# Changing a nanobody against an archaeal histidine synthase

The target is an archaeal 2-(3-amino-3-carboxypropyl)histidine synthase: MKIIHLYAHSDLELLPAVKKAVEQDLLKESVALVTTIQHTKIILEVAEFLSKQGLAVTNYGNILGCMHPKVAEIPEKTLLYIGDGLFHPKGLCLRLKRDVVVANPATQQAFVLKKEEIADIEKRLKGARLKFHTATQVGVLISVKSGQKTVQQTVPKIMKIQEKYPDKKFYFFGANTLDIQSLEDFPFIEVWMNTMCPRMVDDDVKFPKPMLNLMDLEGENII

The starting nanobody, numbered sequentially along its chain: QVQLQESGGGLVQAGGSLRLSCAASGSIRNIFLEGWYRQAPGKEREFVATIIRGENPNYADSVKGRFTISRDNAKNTVYLQMNSLKPEDTAVYYCAVLKLGPMGNPGGSDYWGQGTQVTVSS

Backbone model:
């Protein structure tokens, strides 16, 4: 029988990232372990390592796909997410209103996603929507690299917004990758409308002016 | 400032052909996207065919193989050759240009023609 492995858990070492979390003193007392990684033996090795560090570890497994109601009943002092990317730990943070320690095996980094950072993100997005309502000078970010298909489908959506707000002036700027400091070259822009990757707005990134995604303006639900 | 002059619309029987033209004049530097959109009554304006920087023409799935977009650089004119027309192709067709601004000036703008009616009878 032939076994084809496009991605194997045995090639992914979890301990280096978890060790970084211990070294940085990010794990306290009791640890709720959450992961999208399904390799039971490797997860047990992590749990054993953390126990030797004097931590009380409970493995909750993969509870992230549906944000199960039982997640709200996690009593451990520290939430530890093991995995790549921020989509899942942001979900935990938003639902539980708790900090999440992230150990990323792909980057071998560990850090804390603070609950205040998610609340700040929500507040920032609400503020950007309010600013769009009053702004007269709007900058539109257009991807010039891989956005040929996206730009073509985006143009009529931007036109609908221009028709809805005839008193606003829309200025179009192209970029391959956004250099956030370059936005300061256009101080007359009061609010930025992003049509590039929407994660740039949703992530914890500071912009010189309010910024929101095009999809946040579709359907007239602006505030 | 870009001015767009559309021509070539009209009434045609199903299976027939039309060629739309869009002549651009004015400040035509920094044109990023140019092409055709259409809007049928009661529907949202939709993408038909575009050229980005005079390269890589792209088509909506509903017109692939029947419509061809091309550009005459000497005339600053974009064409839409529409073959094997169907009643579903009936719409107002708009020429569109997206211009990206250079550094040191305000950004670019989108420009639209006034539209040309294409009617395909069954």
């Amino acid at each position: 029988m032939k076994i084809i492995h496009l991605y194997a858990h045995s090639d992914l070492e979890l301990l280096p990232a978890v060790k970084k979390a211990v070294e940085q003193d990010l794990l306290k007392e009791s640890v709720a372990l959450v992961t999208t990684i399904q390799h039971t033996k490797i997860i047990l090795e992590v749990a054993e390592f953390l126990s030797k560090q004097g931590l009380a570890v409970t493995n909750y497994g993969n509870i992230l796909g549906c944000m199960h109601p039982k997640v709200a009943e996690i009593p451990e002092k520290t939430l530890l997410y093991i995995g790549d990317g921020l989509f899942h730990p942001k979900g935990l943070c938003l639902r539980l209103k708790r900090d999440v320690v992230v150990a990323n095996p792909a980057t071998q980094q560990a850090f804390v996603l603070k609950k205040e950072e998610i609340a700040d993100i929500e507040k920032r997005l609400k503020g950007a929507r309010l600013k769009f309502h009053t702004a007269t000078q709007v900058g539109v970010l257009i991807s010039v690299k891989s956005g040929q298909k996206t730009v073509q489908q985006t143009v009529p959506k931007i036109m609908k917004i221009q028709e809805k707000y005839p008193d606003k002036k829309f200025y179009f700027f192209g970029a391959n990758t956004l250099d956030i400091q370059s936005l300061e070259d256009f101080p007359f822009i009061e609010v930025w409308m992003n049509t590039m990757c929407p994660r740039m707005v949703d992530d914890d990134v500071k912009f010189p002016k309010p910024m929101l995604n095009l999809m946040d303006l579709e359907g007239e639900n602006i505030i | 400032q870009v001015q767009l002059q559309e021509s070539g619309g009209g009434l045609v029987q199903a299976g027939g052909s039309l060629r739309l033209s869009c002549a651009a004049s004015g400040s035509i530097r920094n044109i990023f996207l140019e092409g055709w959109y259409r809007q049928a009554p009661g529907k949202e304006r939709e993408f038909v065919a575009t050229i980005i920087r005079g390269e890589n023409p792209n088509y909506a799935d509903s017109v692939k193989g029947r419509f061809t977009i091309s550009r005459d650089n000497a005339k600053n004119t974009v064409y839409l050759q529409m073959n094997s027309l169907k009643p579903e192709d009936t719409a107002v067709y708009y020429c569109a240009v997206l211009k990206l601004g250079p550094m040191g000036n305000p950004g670019g703008s989108d420009y639209w023609g006034q539209g040309t009616q294409v009617t395909v009878s069954s």

All structures and binding effects here are computed predictions, and experiments might show something different.

## Round 1: L98F+L100W+P106L

In the binder's CDR3, Leu98 rests on target Phe172, Leu100 meets target Ile142, Phe172 and Gly174, and Pro106 has no steady partner. What happens if all three grow larger?

Prediction: The variant comes out far behind the starting design, with no reliable placement on the target. The new rings may crowd the target's strands, but no single change can be blamed.

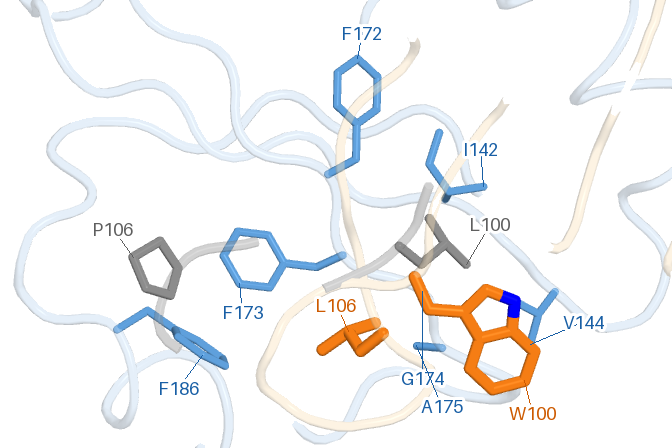
L100W and P106L, overlaid on the earlier pose near target Ile142, Phe172 and Gly174, with old side chains gray, new ones orange and target residues blue. Here and below, any dashes link polar atoms that lie close in one sampled model; some don't hold up in repeat predictions, and the text doesn't count them.

## Round 2: G107P

CDR3 Gly107 brushes the target strand at Tyr171, Phe172 and Phe173. How does a rigid proline fare here?

Prediction: It falls far behind, and its binding pose is uncertain. Proline restricts the backbone, which this version of the loop may not accommodate.

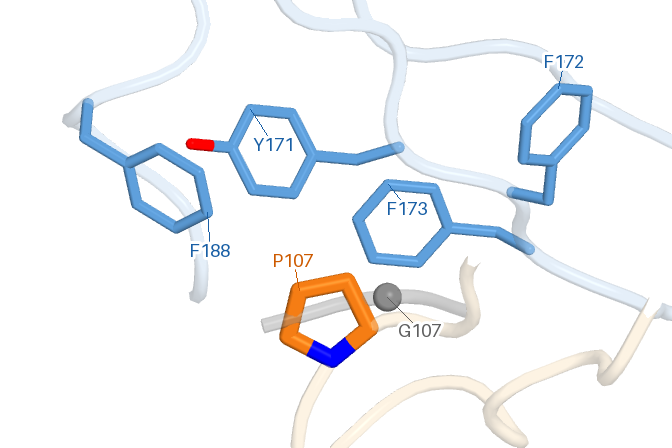
G107P beside target Tyr171, Phe172 and Phe173.

## Round 3: R53N+N58D+S109F

In CDR2, Arg53 has no lasting contact and Asn58 grazes target Gln152, while CDR3 Ser109 grazes target Phe172. What follows from removing a positive charge, adding a negative one and introducing a ring?

Prediction: The combination lands far behind the current lead. Without a dependable pose, contacts cannot tell us why.

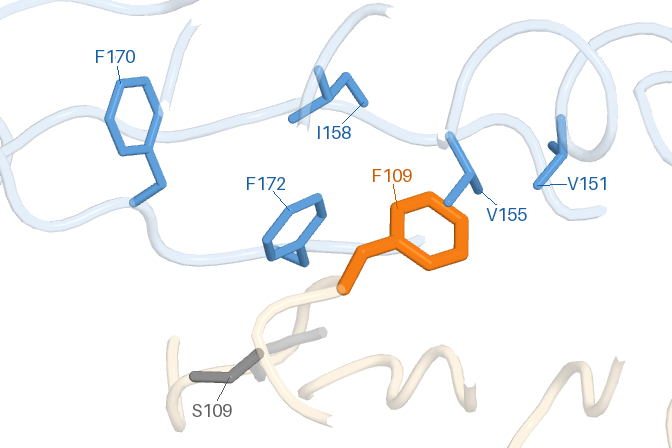
S109F, overlaid on the earlier pose near target Val155, Ile158 and Phe172.

## Round 4: S109F

What does phenylalanine do alone in place of Ser109, with its light touch on target Phe172?

Prediction: This too comes out far behind, without a settled pose. The change is enough by itself for a large loss, perhaps because the ring disturbs how CDR3 lies along the strand.

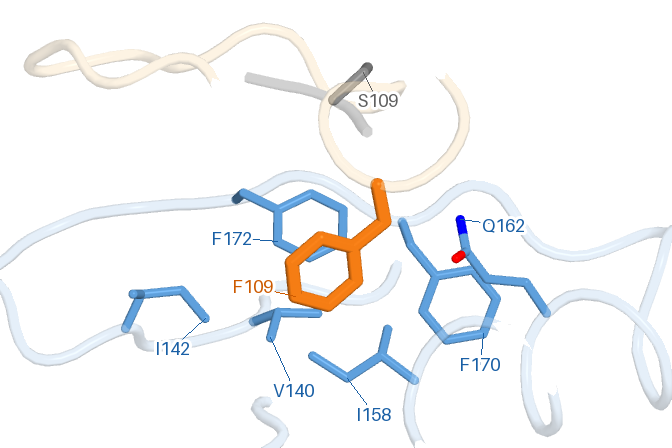
S109F, overlaid on the earlier pose near target Ile142, Phe170 and Phe172.

## Round 5: K99T+P102F+S109F

CDR3 Lys99 and Ser109 only skim target Phe172, and Pro102 has no regular partner. How does S109F fare alongside a shorter residue and a second ring?

Prediction: The variant comes out behind, and it binds in a different modelled pose. Binder Phe102 meets target Pro198 and Arg199, Phe109 meets target Thr107, and Thr99 brushes target Leu86. These contacts apparently do not make up for the original ones.

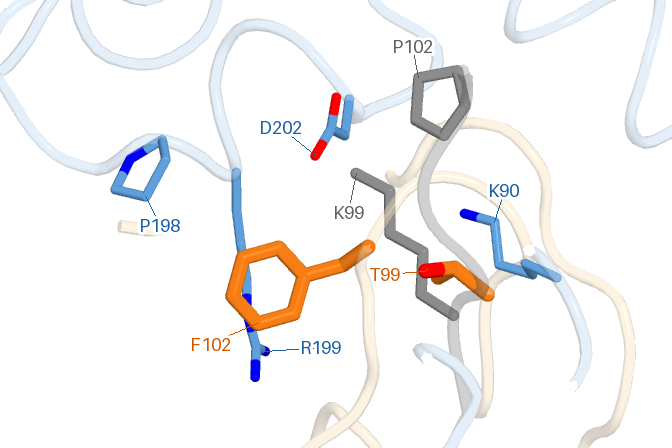
P102F and K99T, with the old binder overlaid on the new pose, near target Lys90, Pro198 and Arg199.

## Round 6: M103N

CDR3 Met103 lies against Phe186 in a target loop. What if it becomes a shorter, polar asparagine?

Prediction: Asparagine puts the design far behind, with no trustworthy pose. The starting loop may depend on that hydrophobic contact.

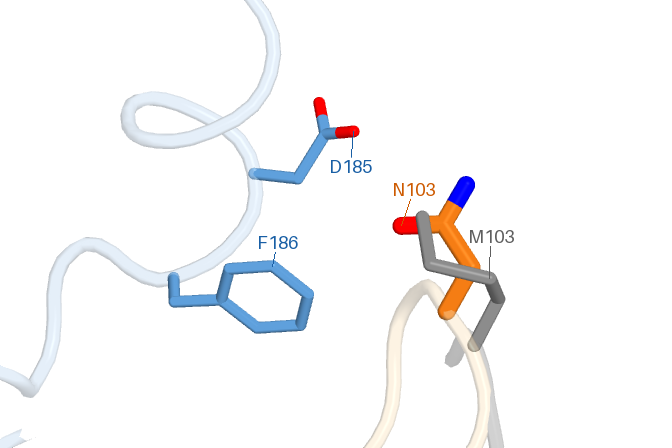
M103N near target Asp185 and Phe186.

## Round 7: F32Q+M103Y+S109F

CDR1 Phe32 covers target Val144 and Val151, Met103 touches target Phe186, and Ser109 skims target Phe172. What comes of removing a ring from CDR1 and adding two to CDR3?

Prediction: The result is far behind, and no clear pose emerges. Glutamine probably suits the valines poorly, but S109F alone could account for the loss.

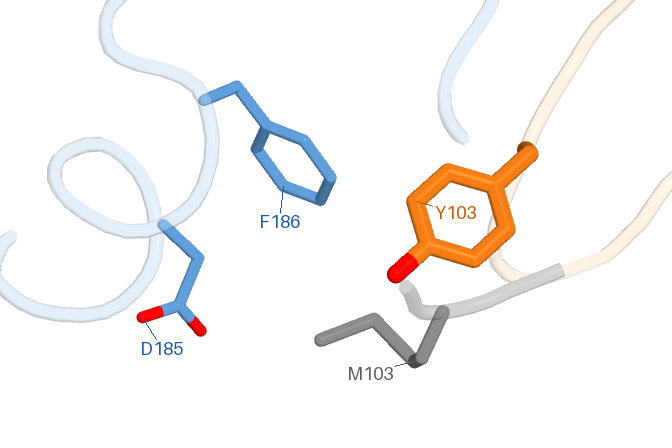
M103Y, overlaid on the earlier pose near target Asp185 and Phe186.

## Round 8: D110L

CDR3 Asp110 hydrogen-bonds to target Gln162 and sits against target Phe172. How does an uncharged leucine compare?

Prediction: Leucine comes out ahead, and this variant becomes the current lead. Leu110 gives up the hydrogen bond but touches both target Val155 and Phe172. A hydrophobic side chain probably suits this space between helix and strand better than a charge, which is costly to pull out of water.

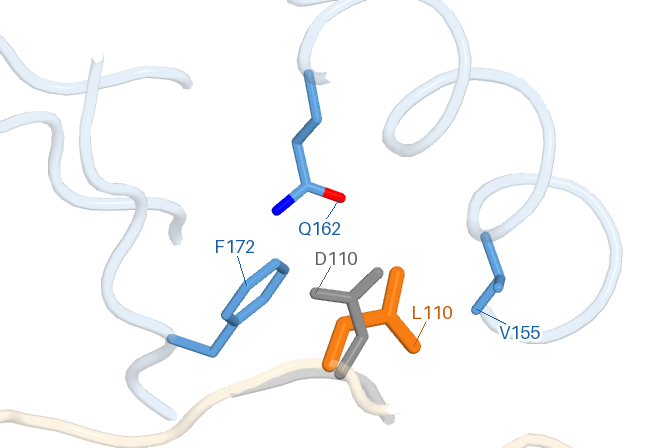
D110L among target Val155, Gln162 and Phe172.

## Round 9: P102F

In the current lead, CDR3 Pro102 lightly touches target Phe186. What does a phenylalanine do there?

Prediction: The two designs come out about level, so the change is not kept. Phe102 reaches target Gly174, and binder Gly101 gains a backbone hydrogen bond to that residue, but binder Met103 loses its hold on target Phe186. Gains and losses seem to cancel.

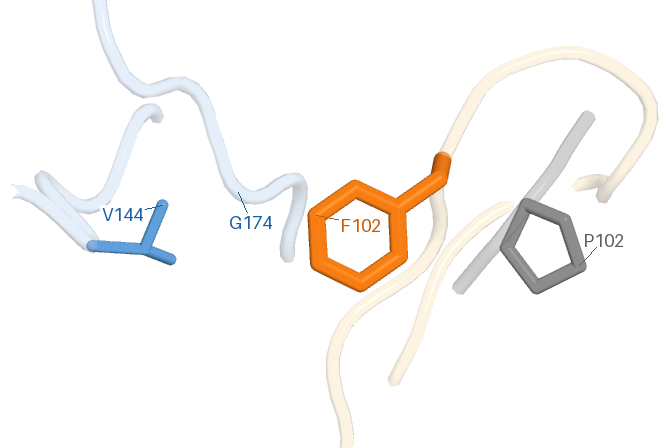
P102F near target Val144 and Gly174.

## Round 10: K99I+G104W+G108M

In CDR3, Lys99 grazes target Phe172, Gly104 has no steady contact, and Gly108 forms a backbone hydrogen bond with Phe172. What if all three become hydrophobic?

Prediction: The design drops far behind, and its pose shifts. Met108 keeps the bond and leans on Phe172, while Ile99 and Trp104 find no steady partner. Binder Arg45 and Thr50 gain contacts, but Leu33 and Tyr37 lose target Gln152, and Leu100 loses target Ile142. The added bulk may unseat the binder.

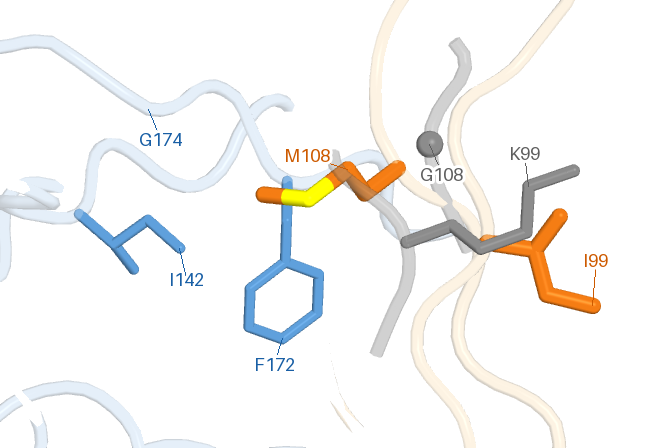
G108M and K99I near target Ile142, Phe172 and Gly174.

## Round 11: G108L+S109G+L110F

Three CDR3 neighbors meet target Phe172: Gly108 through its backbone bond, Ser109 lightly, and Leu110 while also touching target Val155. What happens when the outer two grow and the middle one shrinks?

Prediction: Together they come out far behind. Phe110 additionally reaches target Ile158, and binder Glu55 and Met103 gain contacts, but Leu108 and Gly109 only brush Phe172. The backbone bonds to Phe172 from binder positions 101 and 108 disappear, as does Leu98's contact with it. Losing this pairing with the strand probably outweighs the gains.

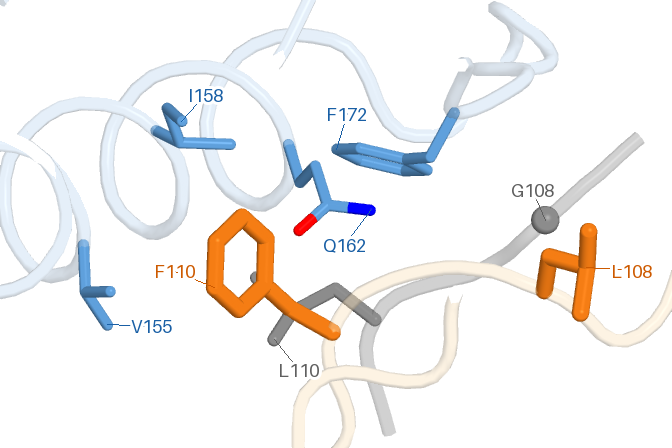
L110F and G108L near target Val155, Ile158 and Phe172.

## Round 12: N58D+K99T+G107P

CDR2 Asn58 grazes target Lys149 and Gln152. In CDR3, Lys99 skims target Phe172, and Gly107 skims target Tyr171 through Phe173. How do these three previously tried changes fare together, with Leu110 present?

Prediction: They come out ahead, and all three enter the current lead. Asp58 forms a salt bridge with Lys149 and a hydrogen bond with Gln152, Pro107 nestles against Tyr171 and Phe173, and Thr99 still only skims Phe172. Binder Arg45 gains a salt bridge to target Glu163, though Met103's packing and Gly101's backbone bond are lost.

Charge pairing and proline's fit against aromatic rings are plausible reasons, but neither is isolated. Since G107P alone fell far behind in round 2, its effect appears to depend on the surrounding sequence.

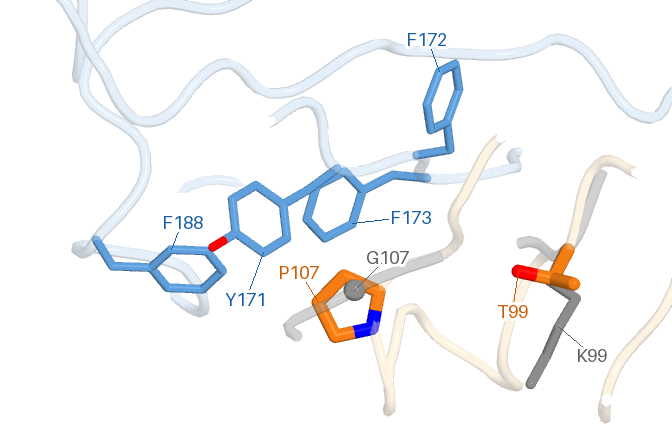
G107P and K99T near target Tyr171, Phe172 and Phe173.

## Round 13: P57T+D58N+M103F

In CDR2, Pro57 has no steady partner and Asp58 bonds with target Lys149 and Gln152, while CDR3 Met103 now just grazes target Phe186. What if the proline and the charge go and a ring arrives?

Prediction: This variant comes out behind. Phe103 settles among target Phe173, Ala175, Leu178, Ser182, Leu183 and Phe186, and Thr57 has no steady contact. Asn58 merely brushes Gln152, and the salt bridges from binder positions 45 and 58 are gone. Their loss may outweigh the new packing, though the changes cannot be separated.

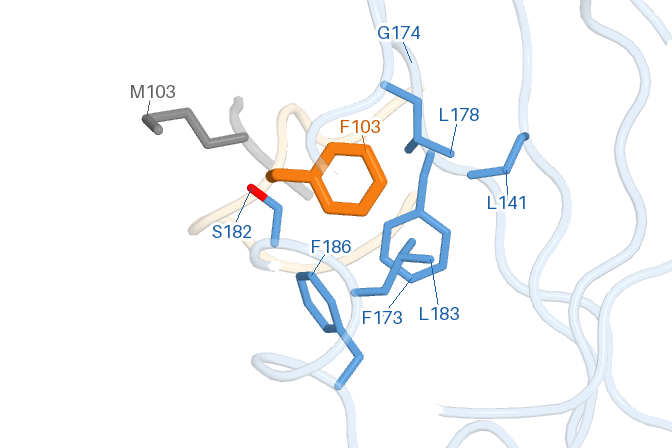
M103F among target Phe173, Leu178, Leu183 and Phe186.

## Round 14: E55I+L98F+L110I

CDR2 Glu55 hydrogen-bonds to the backbone of target Gly147. CDR3 Leu98 touches target Ile142 and Phe172, and Leu110 touches target Val155, Ile158 and Phe172. What do two isoleucines and a phenylalanine do in their places?

Prediction: They leave the design far behind. Ile110 keeps the same partners and Phe98 adds target Val151, but Ile55 loses its contact. Binder Arg45's salt bridge and Trp112's hydrogen bond to target Gln162 also vanish. The lost polar bonds may explain the drop.

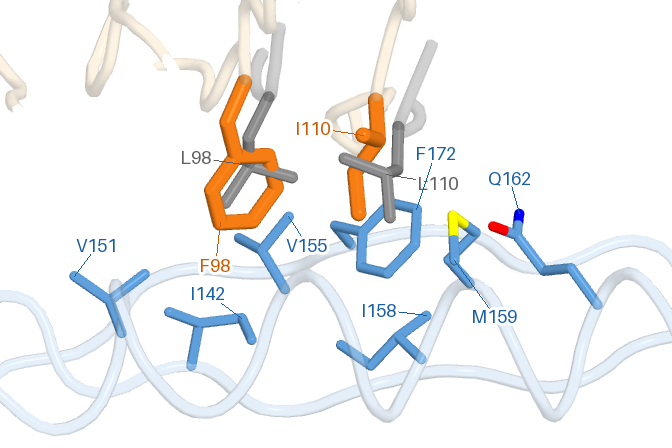
L110I and L98F near target Ile142, Val151, Val155 and Phe172.

## The resulting design

The best design is that of round 12, carrying N58D+K99T+G107P+D110L: QVQLQESGGGLVQAGGSLRLSCAASGSIRNIFLEGWYRQAPGKEREFVATIIRGENPDYADSVKGRFTISRDNAKNTVYLQMNSLKPEDTAVYYCAVLTLGPMGNPPGSLYWGQGTQVTVSS

It comes out far ahead of the start in the prediction, with a confidently modelled interface.

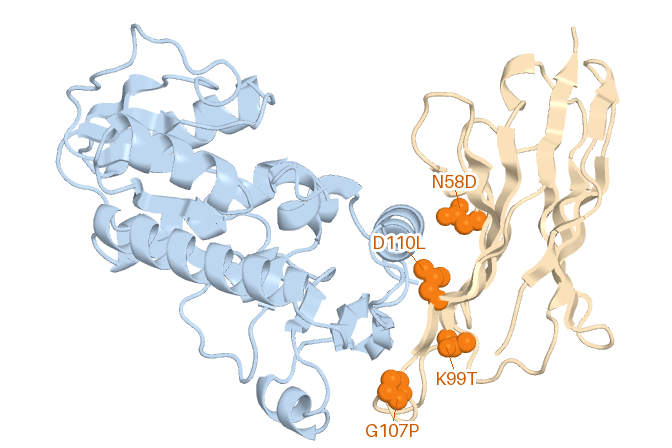
The whole final complex, with the target pale blue, the binder pale orange and side chains that differ from the start as orange spheres.

## What does this target want from a binder?

Along the target's strands, the predictions favor a CDR3 with leucines at 98, 100 and 110 around target Phe172, and a backbone bond from Gly108. Leucine over aspartate at 110 is the only gain traced to a single change. Pro107 suits target Tyr171 and Phe173 in the final sequence, though not in the starting one.

Along the helix, they favor hydrophobic cover from binder Phe32, Leu33, Tyr37 and Trp112 over target Val151, Val155 and Met159. Binder Tyr37, Thr50 and Asp58 hydrogen-bond to target Gln152, and Glu55 to target Gly147. Opposite charges pair binder Asp58 with target Lys149, Glu44 with Lys160, and Arg45 with Glu163.

The predictions disfavor phenylalanine at binder position 109 and, in the starting loop, asparagine at 103. Larger residues at 98 and 108 also fell behind, though only in combinations. Above all, they weigh against added bulk that costs the strand pairing or the polar bonds around it.